Biochemist: The target is an HTH arsR-type domain-containing protein from Pseudomonadota: MADLFNTLSSGVRREIISLLKDKDLTAGEIADRLDVTKPTLSGHFNVLKSADLIIAERSGTTITYSLNTTVAEELLASLVGLLTSKEKDKG

The starting antibody Fv, numbered sequentially along each chain, is: VH: QVQLVQSGAEVKKPGSSVKVSCKASGYTFTEYRMNWVRQAPGQGLEWMGRVSPNDGSTDYAEKFKKRVTITADKSTSTAYMELSSLRSEDTAVYYCARLAPYYPDGDYWGQGTLVTVSS VL: EIVLTQSPDFQSVTPKEKVTITCSANSAVSYIYWYQQKPDQSPKLWVHGTSKLESGVPSRFSGSGSGTDFTLTINSLEAEDAATYYCHHYDMDSSTFGGGTKVEIK

This is the structural model for those sequences.
């Protein structure tokens, strides 16, 4: 839960996820939509990759990102469980 | 609570230079590019260029490339735009802007700096 | 270099009538942004990513388009909508604004 909130605490990372829910995009295509510095964008990709929320696929010099729908669905289910359940411990 | 605060209005003679400052607060200055946009009275918006504060790299519009220098000082979180060889048609309001980094959060603009070029 | 051409330059429109503003790019772009600017004010981001209304933007506004042709629509003009509207595109190399469309109440 702490890692989830930290991963989603950045508006830039939420925008990357939003862009990828519509289709897979290259690093350059994502950069075109975000007016951030190159090291900053790379840092956001690394955070999202480390959380398994996005998948990088390399083809030559091009990296294409996709949303990891399994992890994204688990994230949604976790938030719903937090907000709707009084289930304590055990869990 | 992002704020961009610009230096005050200036009156300049043709042939001189002007340097406008833009102090950023409320965010990590090196994470976002800083843009400069001007607007002559009654005219549209013109993008002049931008700087990446992390390493000082720049992109300039062709119209201004020979006369504009845009810089950033990481230690003070301040961007600068210097325009040289001023002419009367350079009379405008000059804005700094951090453009929209994510939805639904907006972009952020400085209050504008009026530069008047008159003989 | 991307060039954005807005049309019309100026519209004077009766309240409650529809306003249509077009923005044409000289080559295909993935998205554009729309800005509203009132006299003596900084521009304000109005529509993000072609069609996403910014917070506080009334639902009478809509944005659409793809490729080279984009539209901002106000389907029932209100007095507070009188302003100049700019389309905007940026990428890793450059940024550019359209020439603007001034909308007035007739």
């Amino acid at each position: 839960m702490a890692d989830l909130f930290n991963t989603l605490s950045s508006g830039v990372r939420r925008e990357i996820i939003s862009l990828l829910k519509d289709k897979d995009l290259t690093a350059g295509e994502i950069a075109d939509r975000l007016d951030v510095t190159k090291p900053t964008l790379s840092g956001h990709f690394n955070v999202l990759k480390s959380a398994d929320l996005i998948i990088a696929e390399r083809s030559g010099t091009t990296i294409t990102y996709s949303l990891n729908t399994t992890v994204a669905e688990e994230l949604l289910a976790s938030l719903v469980g937090l907000l709707t359940s009084k289930e304590k411990d055990k869990g | 609570q992002v704020q961009l605060v610009q230096s005050g209005a200036e009156v300049k003679k043709p042939g001189s230079s002007v340097k406008v400052s833009c102090k950023a607060s409320g965010y990590t200055f090196t994470e976002y590019r800083m843009n400069w946009v001007r607007q002559a009275p009654g005219q549209g918006l013109e993008w002049m260029g931008r700087v990446s504060p992390n390493d000082g790299s720049t992109d300039y519009a062709e119209k201004f490339k020979k006369r504009v220098t845009i810089t950033a000082d990481k230690s003070t979180s301040t961007a600068y735009m210097e325009l040289s060889s001023l002419r009367s048609e350079d009379t405008a309001v000059y804005y700094c802007a951090r453009l929209a980094p994510y939805y639904p959060d907006g972009d952020y603009w400085g209050q504008g700096t009026l530069v008047t070029v008159s003989s | 270099e991307i060039v954005l051409t807005q049309s019309p330059d100026f519209q004077s429109v009766t309240p409650k009538e529809k306003v249509t503003i077009t923005c044409s790019a000289n080559s295909a772009v993935s998205y554009i942004y729309w800005y509203q600017q009132k006299p003596d004010q900084s521009p304000k981001l109005w529509v993000h990513g072609t069609s996403k209304l910014e917070s506080g933007v009334p639902s009478r506004f809509s944005g659409s388009g793809s490729g080279t042709d984009f539209t901002l629509t106000i389907n029932s003009l209100e007095a507070e909508d009188a302003a100049t509207y700019y389309c905007h595109h940026y990428d890793m190399d450059s940024s550019t604004f359209g020439g603007g469309t001034k909308v007035e109440i007739k």

Structural biologist: All complexes and binding outcomes here are computed predictions, not measurements.

Biochemist: Does heavy p.Glu31Lys + p.Tyr102Phe with light p.Tyr31Asn + p.Tyr90Ser make the antibody stick better?

Structural biologist: No, predicted binding is worse, so the start remains the baseline. Neither antibody is placed reliably on the target, so contacts cannot explain the loss.

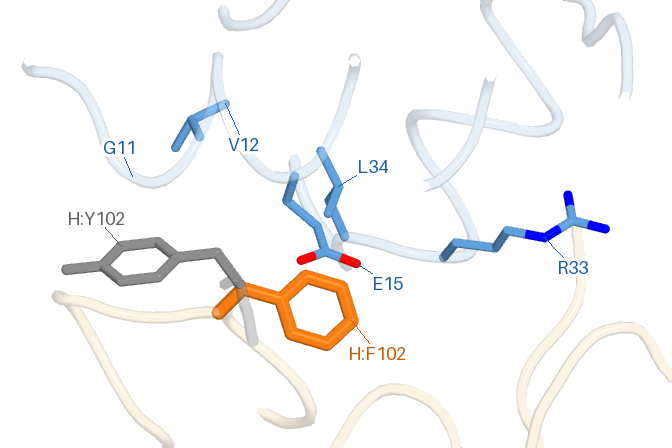
Heavy p.Tyr102Phe, old side chain gray and new orange, with target Gly11, Val12, Glu15, Arg33 and Leu34 in blue. Only one of the repeated predictions is pictured each time, with dashes for its possible hydrogen bonds; the text counts only contacts that most of the models share.

Biochemist: Characterise the outcome of heavy p.Glu31Ser.

Structural biologist: Essentially unchanged predicted binding, and the baseline stays. Removing this CDR-H1 charge leaves the docking uncertain.

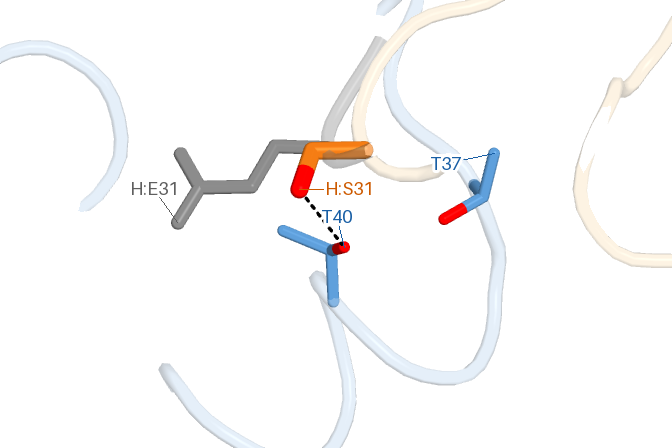
Heavy p.Glu31Ser with target Thr37 and Thr40.

Biochemist: Say what heavy p.Arg33Lys + light p.Tyr33Gly does to the interaction.

Structural biologist: It loosens the modelled interaction and is dropped. CDR-H1 keeps its charge and CDR-L1 loses a ring, but there is no dependable complex to interpret.

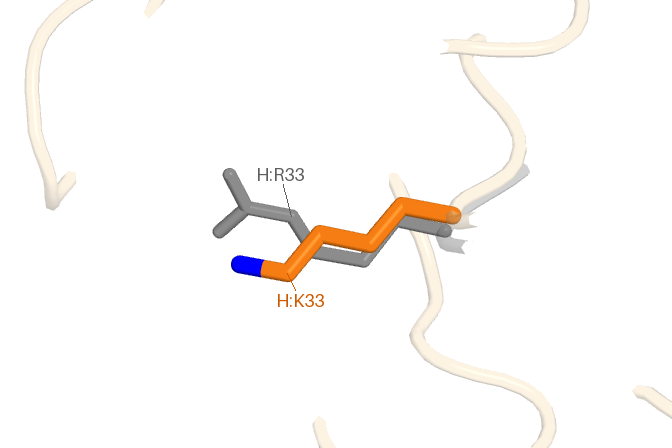
Heavy p.Arg33Lys, with the old binder overlaid on the new pose.

Biochemist: What is heavy p.Glu31Tyr + p.Arg50Glu with light p.Tyr31Gln + p.Met92Tyr likely to do?

Structural biologist: It is expected to diminish binding, so the baseline holds. The replacements include a CDR-H2 charge reversal, but with placement still unresolved, none can be singled out.

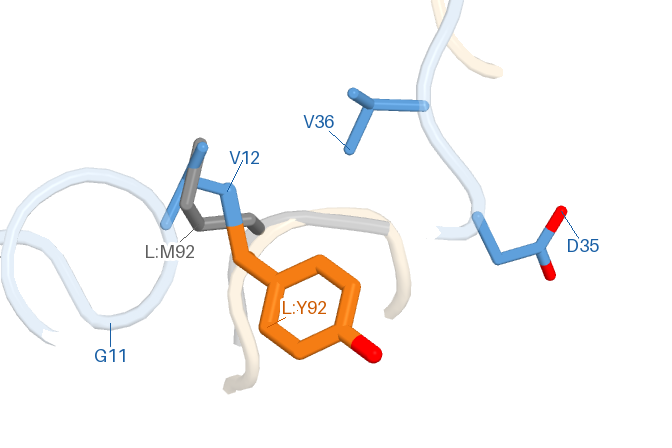
Light p.Met92Tyr with target Gly11, Val12, Asp35 and Val36, the old binder overlaid on the new pose.

Biochemist: Does light p.Tyr90Ile strengthen binding?

Structural biologist: No, predicted binding stays about the same, and the variant is set aside. Exchanging this CDR-L3 ring for a branched aliphatic group does not settle the docking.

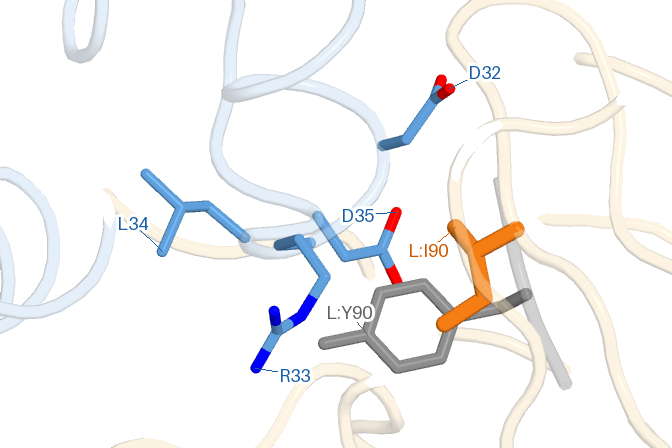
Light p.Tyr90Ile with target Asp32, Arg33, Leu34 and Asp35.

Biochemist: Suppose heavy p.Tyr32Thr + p.Arg33Lys + p.Leu99Phe and light p.Tyr90Ile were present. Would this be a poorer binder?

Structural biologist: No, a better one by prediction, and it becomes the baseline. A credible complex emerges around target Asp35. Heavy Lys33 makes a backbone-to-backbone hydrogen bond with it and rests against target Val36. Heavy Phe99 and light Ile90 also pack against that aspartate, while heavy Thr32 only grazes its loop. Since light Ile90 alone changes little, the gain probably needs at least one heavy replacement.

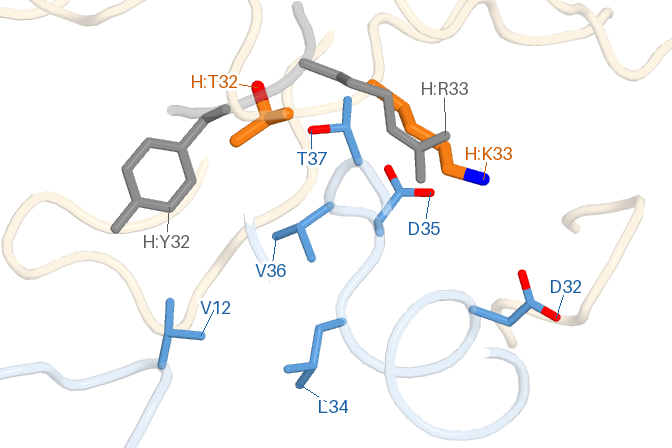
Heavy p.Arg33Lys + p.Tyr32Thr with target Asp32, Asp35, Val36 and Thr37.

Biochemist: Does light p.Tyr31Ser make it stick better?

Structural biologist: Yes, predicted binding improves, and the serine is carried forward. The CDR-L1 tyrosine lies against target Leu19 and Arg33 and hydrogen-bonds to Asp22, whereas serine merely brushes target Glu15. However, heavy Tyr102 gains a hydrogen bond to target Glu15, and light Met92 now meets target Arg33. Removing bulk may let other loops seat better.

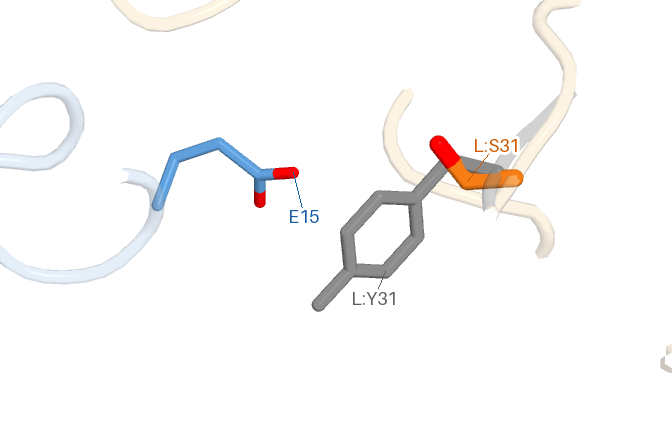
Light p.Tyr31Ser with target Glu15, the old binder overlaid on the new pose.

Biochemist: Characterise heavy p.Glu31Phe + p.Phe99Arg.

Structural biologist: Greatly impaired predicted binding, so neither is kept. Heavy Phe31 retains backbone hydrogen bonding with target Thr37 and Thr40, but heavy Arg99 scarcely reaches target Asp35, despite their opposite charges. Heavy Tyr102 loses target Glu15's hydrogen bond and Leu34's packing, and heavy Tyr103 leaves target Val12, suggesting that CDR-H3 is displaced.

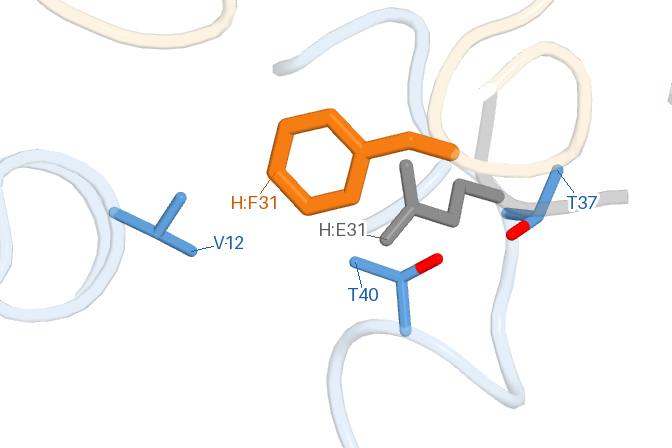
Heavy p.Glu31Phe with target Val12, Thr37 and Thr40.

Biochemist: Say what heavy p.Phe99Gly + p.Tyr102Phe with light p.His89Ala + p.Asp91Glu does.

Structural biologist: It loosens the modelled interaction sharply, and the baseline stays. Heavy Gly99 gives up packing against target Asp35, and heavy Phe102 lacks the hydroxyl to bond with target Glu15. Light Ala89 loses only a marginal contact. Light Glu91 gains a salt bridge to target Arg33, but light Met92 comes off that arginine and light Asp93 approaches the like-charged target Asp32. Several of these changes could contribute.

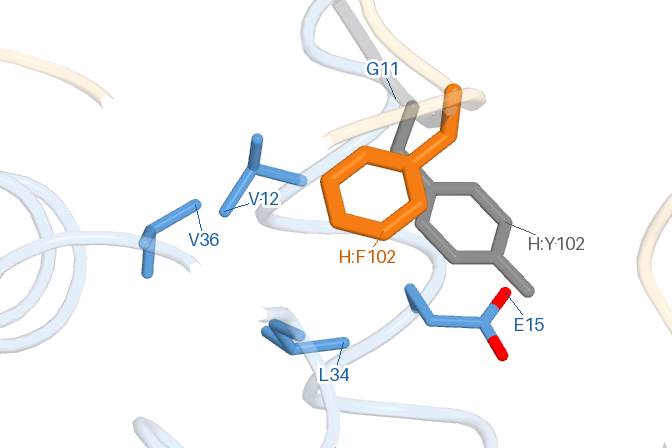
Heavy p.Tyr102Phe with target Gly11, Val12, Glu15 and Leu34.

Biochemist: What is light p.Asp91His likely to do?

Structural biologist: Diminish binding, the prediction says, so the aspartate stays. Both side chains only skim target Asp32 and Arg33. Heavy Lys33 stops packing against target Asp32, so the effect may be indirect.

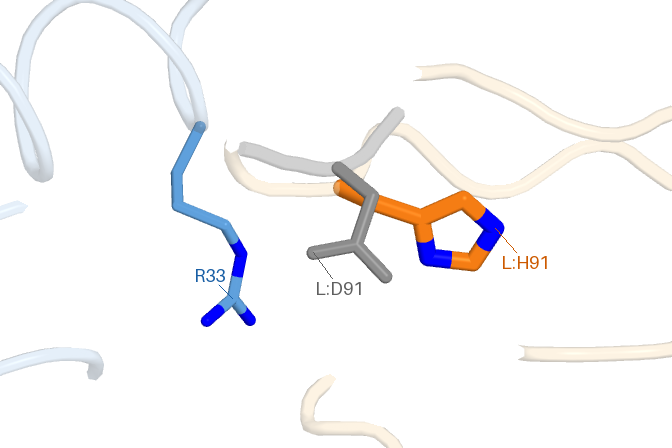
Light p.Asp91His with target Arg33.

Biochemist: Does heavy p.Thr32Ile + p.Lys33Asn + p.Ser52His with light p.Ser30Arg strengthen binding?

Structural biologist: No, computed binding weakens, and the variant is dropped. Heavy Asn33 hydrogen-bonds to target Asp35 but forfeits lysine's salt bridge to target Asp32, which heavy His52 now hydrogen-bonds. Heavy Ile32 stays peripheral. Light Arg30 trades a bond to target Arg33 for bonds to target Ser18 and Asp22, close to the target's positive Lys21. The added polar contacts apparently fail to compensate.

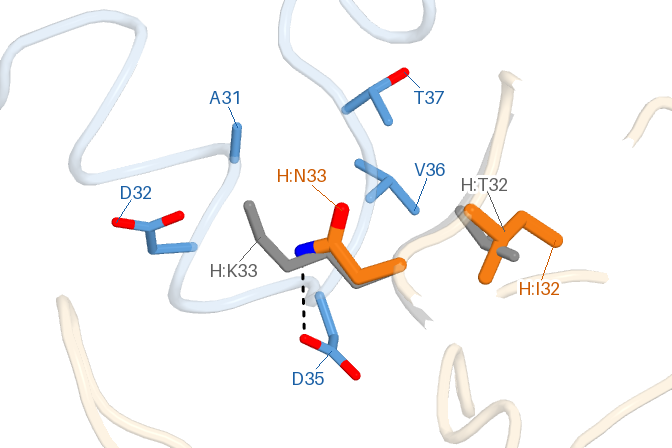
Heavy p.Lys33Asn + p.Thr32Ile with target Asp32, Asp35, Val36 and Thr37.

Biochemist: Would heavy p.Thr30Tyr make it a poorer binder?

Structural biologist: No, it is predicted to be about as good, and the baseline is unchanged. Both residues make a backbone hydrogen bond with target Thr37, which may explain the tolerance.

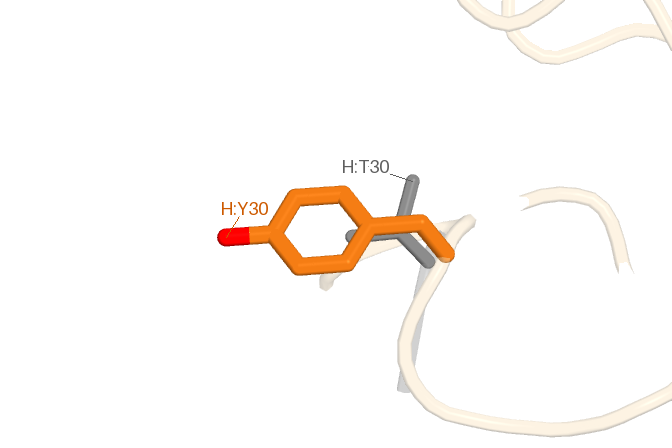
Heavy p.Thr30Tyr in close-up.

Biochemist: Does heavy p.Tyr102Pro + light p.Ile90Ser help it stick?

Structural biologist: No, predicted binding is far worse, and both are rejected. Reliable docking disappears. In the baseline, heavy Tyr102 covers target Gly11, Val12, Glu15 and Leu34, while light Ile90 lies against target Arg33 and Asp35. Smaller residues plausibly sacrifice both patches, and proline may also distort CDR-H3.

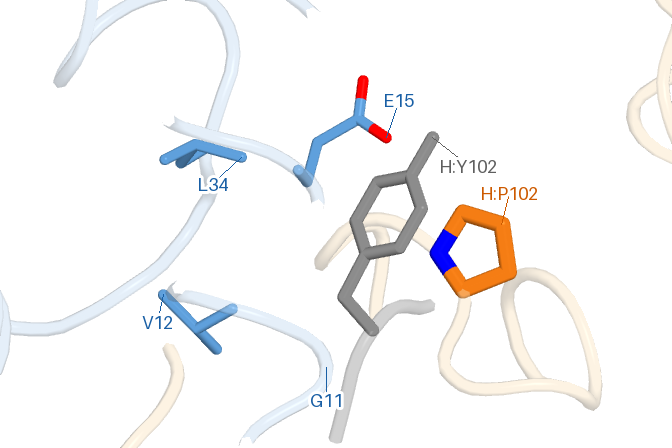
Heavy p.Tyr102Pro with target Gly11, Val12, Glu15 and Leu34.

Biochemist: Characterise heavy p.Phe99Ile + light p.Ser94Tyr.

Structural biologist: Improved predicted binding, making this the baseline. Heavy Ile99 touches target Asp35 less than phenylalanine does, and light position 94 has no consistent target contact before or after. The contacts do not explain the gain, and neither replacement can take sole credit.

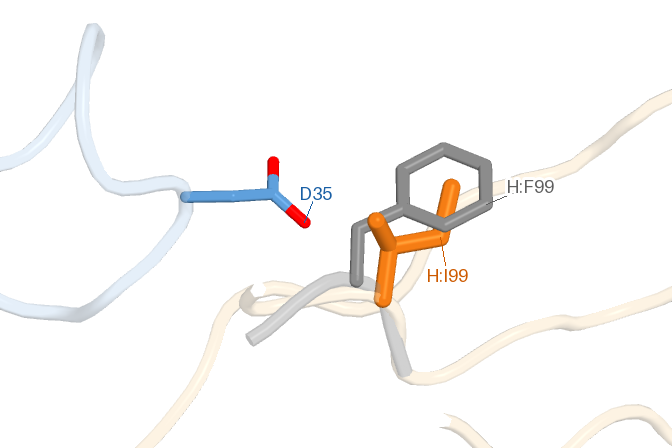
Heavy p.Phe99Ile with target Asp35.

Biochemist: Say what light p.Ser30Tyr + p.Ile90Glu does.

Structural biologist: It greatly loosens the modelled interaction, so the baseline stands. Placement becomes uncertain. Light Ser30's hydrogen bond to target Arg33 is presumably lost, and glutamate would put negative charge where light Ile90 meets target Asp35, possibly repelling it.

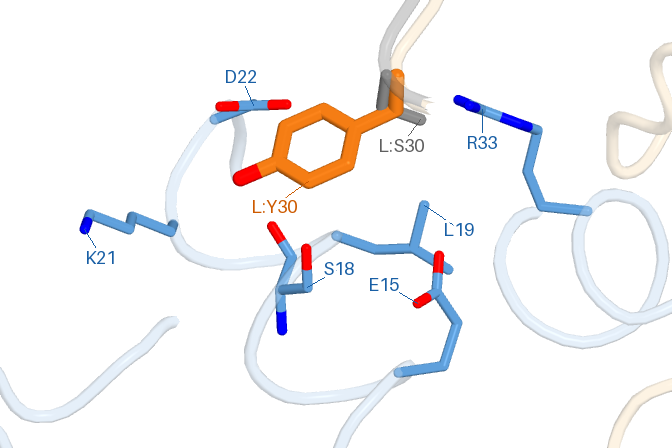
Light p.Ser30Tyr overlaid on the earlier pose, with target Ser18, Leu19, Asp22 and Arg33.

Biochemist: What is heavy p.Thr32Tyr + p.Lys33Arg + p.Ile99Leu + p.Tyr102Gly likely to do?

Structural biologist: It is expected to diminish binding severely and is not kept. No trustworthy complex remains. Three replacements restore starting residues around target Asp35, while glycine removes the ring and hydroxyl that engage target Glu15. Either change could be responsible.

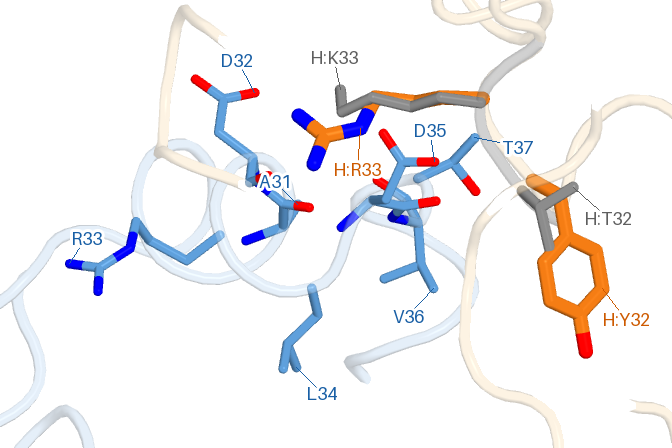
Heavy p.Lys33Arg + p.Thr32Tyr overlaid on the earlier pose, with target Asp32, Asp35, Val36 and Thr37.

Biochemist: Which design is best overall?

Structural biologist: The one carrying heavy p.Tyr32Thr + p.Arg33Lys + p.Leu99Ile and light p.Tyr31Ser + p.Tyr90Ile + p.Ser94Tyr. Its predicted binding is far better than the start's, with moderate confidence in the interface. Its sequence is: VH: QVQLVQSGAEVKKPGSSVKVSCKASGYTFTETKMNWVRQAPGQGLEWMGRVSPNDGSTDYAEKFKKRVTITADKSTSTAYMELSSLRSEDTAVYYCARIAPYYPDGDYWGQGTLVTVSS VL: EIVLTQSPDFQSVTPKEKVTITCSANSAVSSIYWYQQKPDQSPKLWVHGTSKLESGVPSRFSGSGSGTDFTLTINSLEAEDAATYYCHHIDMDYSTFGGGTKVEIK

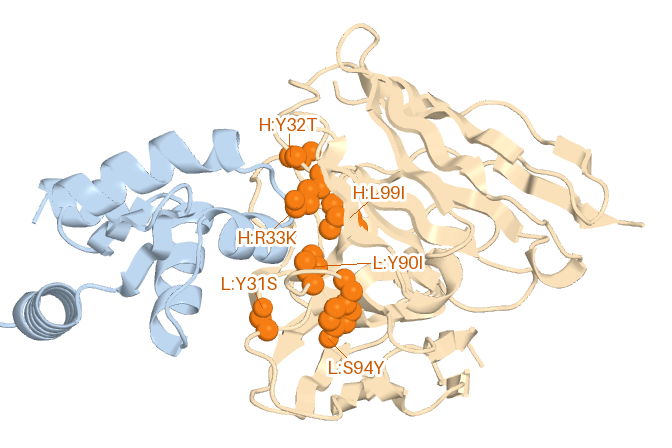
The final complex, target pale blue and binder pale orange, with side chains differing from the start as orange spheres.

Biochemist: What does this target want from a binder?

Structural biologist: The predictions favor positive and polar partners for target Asp32 and Asp35: heavy Lys33 and Arg50 supply salt bridges, and heavy Asn35 a hydrogen bond. They favor tyrosine at heavy 102, packing around target Val12 and Leu34 and bonding to Glu15, with heavy Tyr103 alongside. Target Arg33 takes nonpolar packing from light Ile90 and Met92 and a hydrogen bond from light Ser30. Heavy 30 and 31 hold target Thr37 through backbone bonds. Small serine beats tyrosine at light 31, and isoleucine suits heavy 99, at least together with light Tyr94.

They disfavor histidine at light 91. From combined replacements only, they also caution against losing heavy Tyr102 or heavy Lys33's charge, against arginine or glycine at heavy 99, and against serine or glutamate at light 90.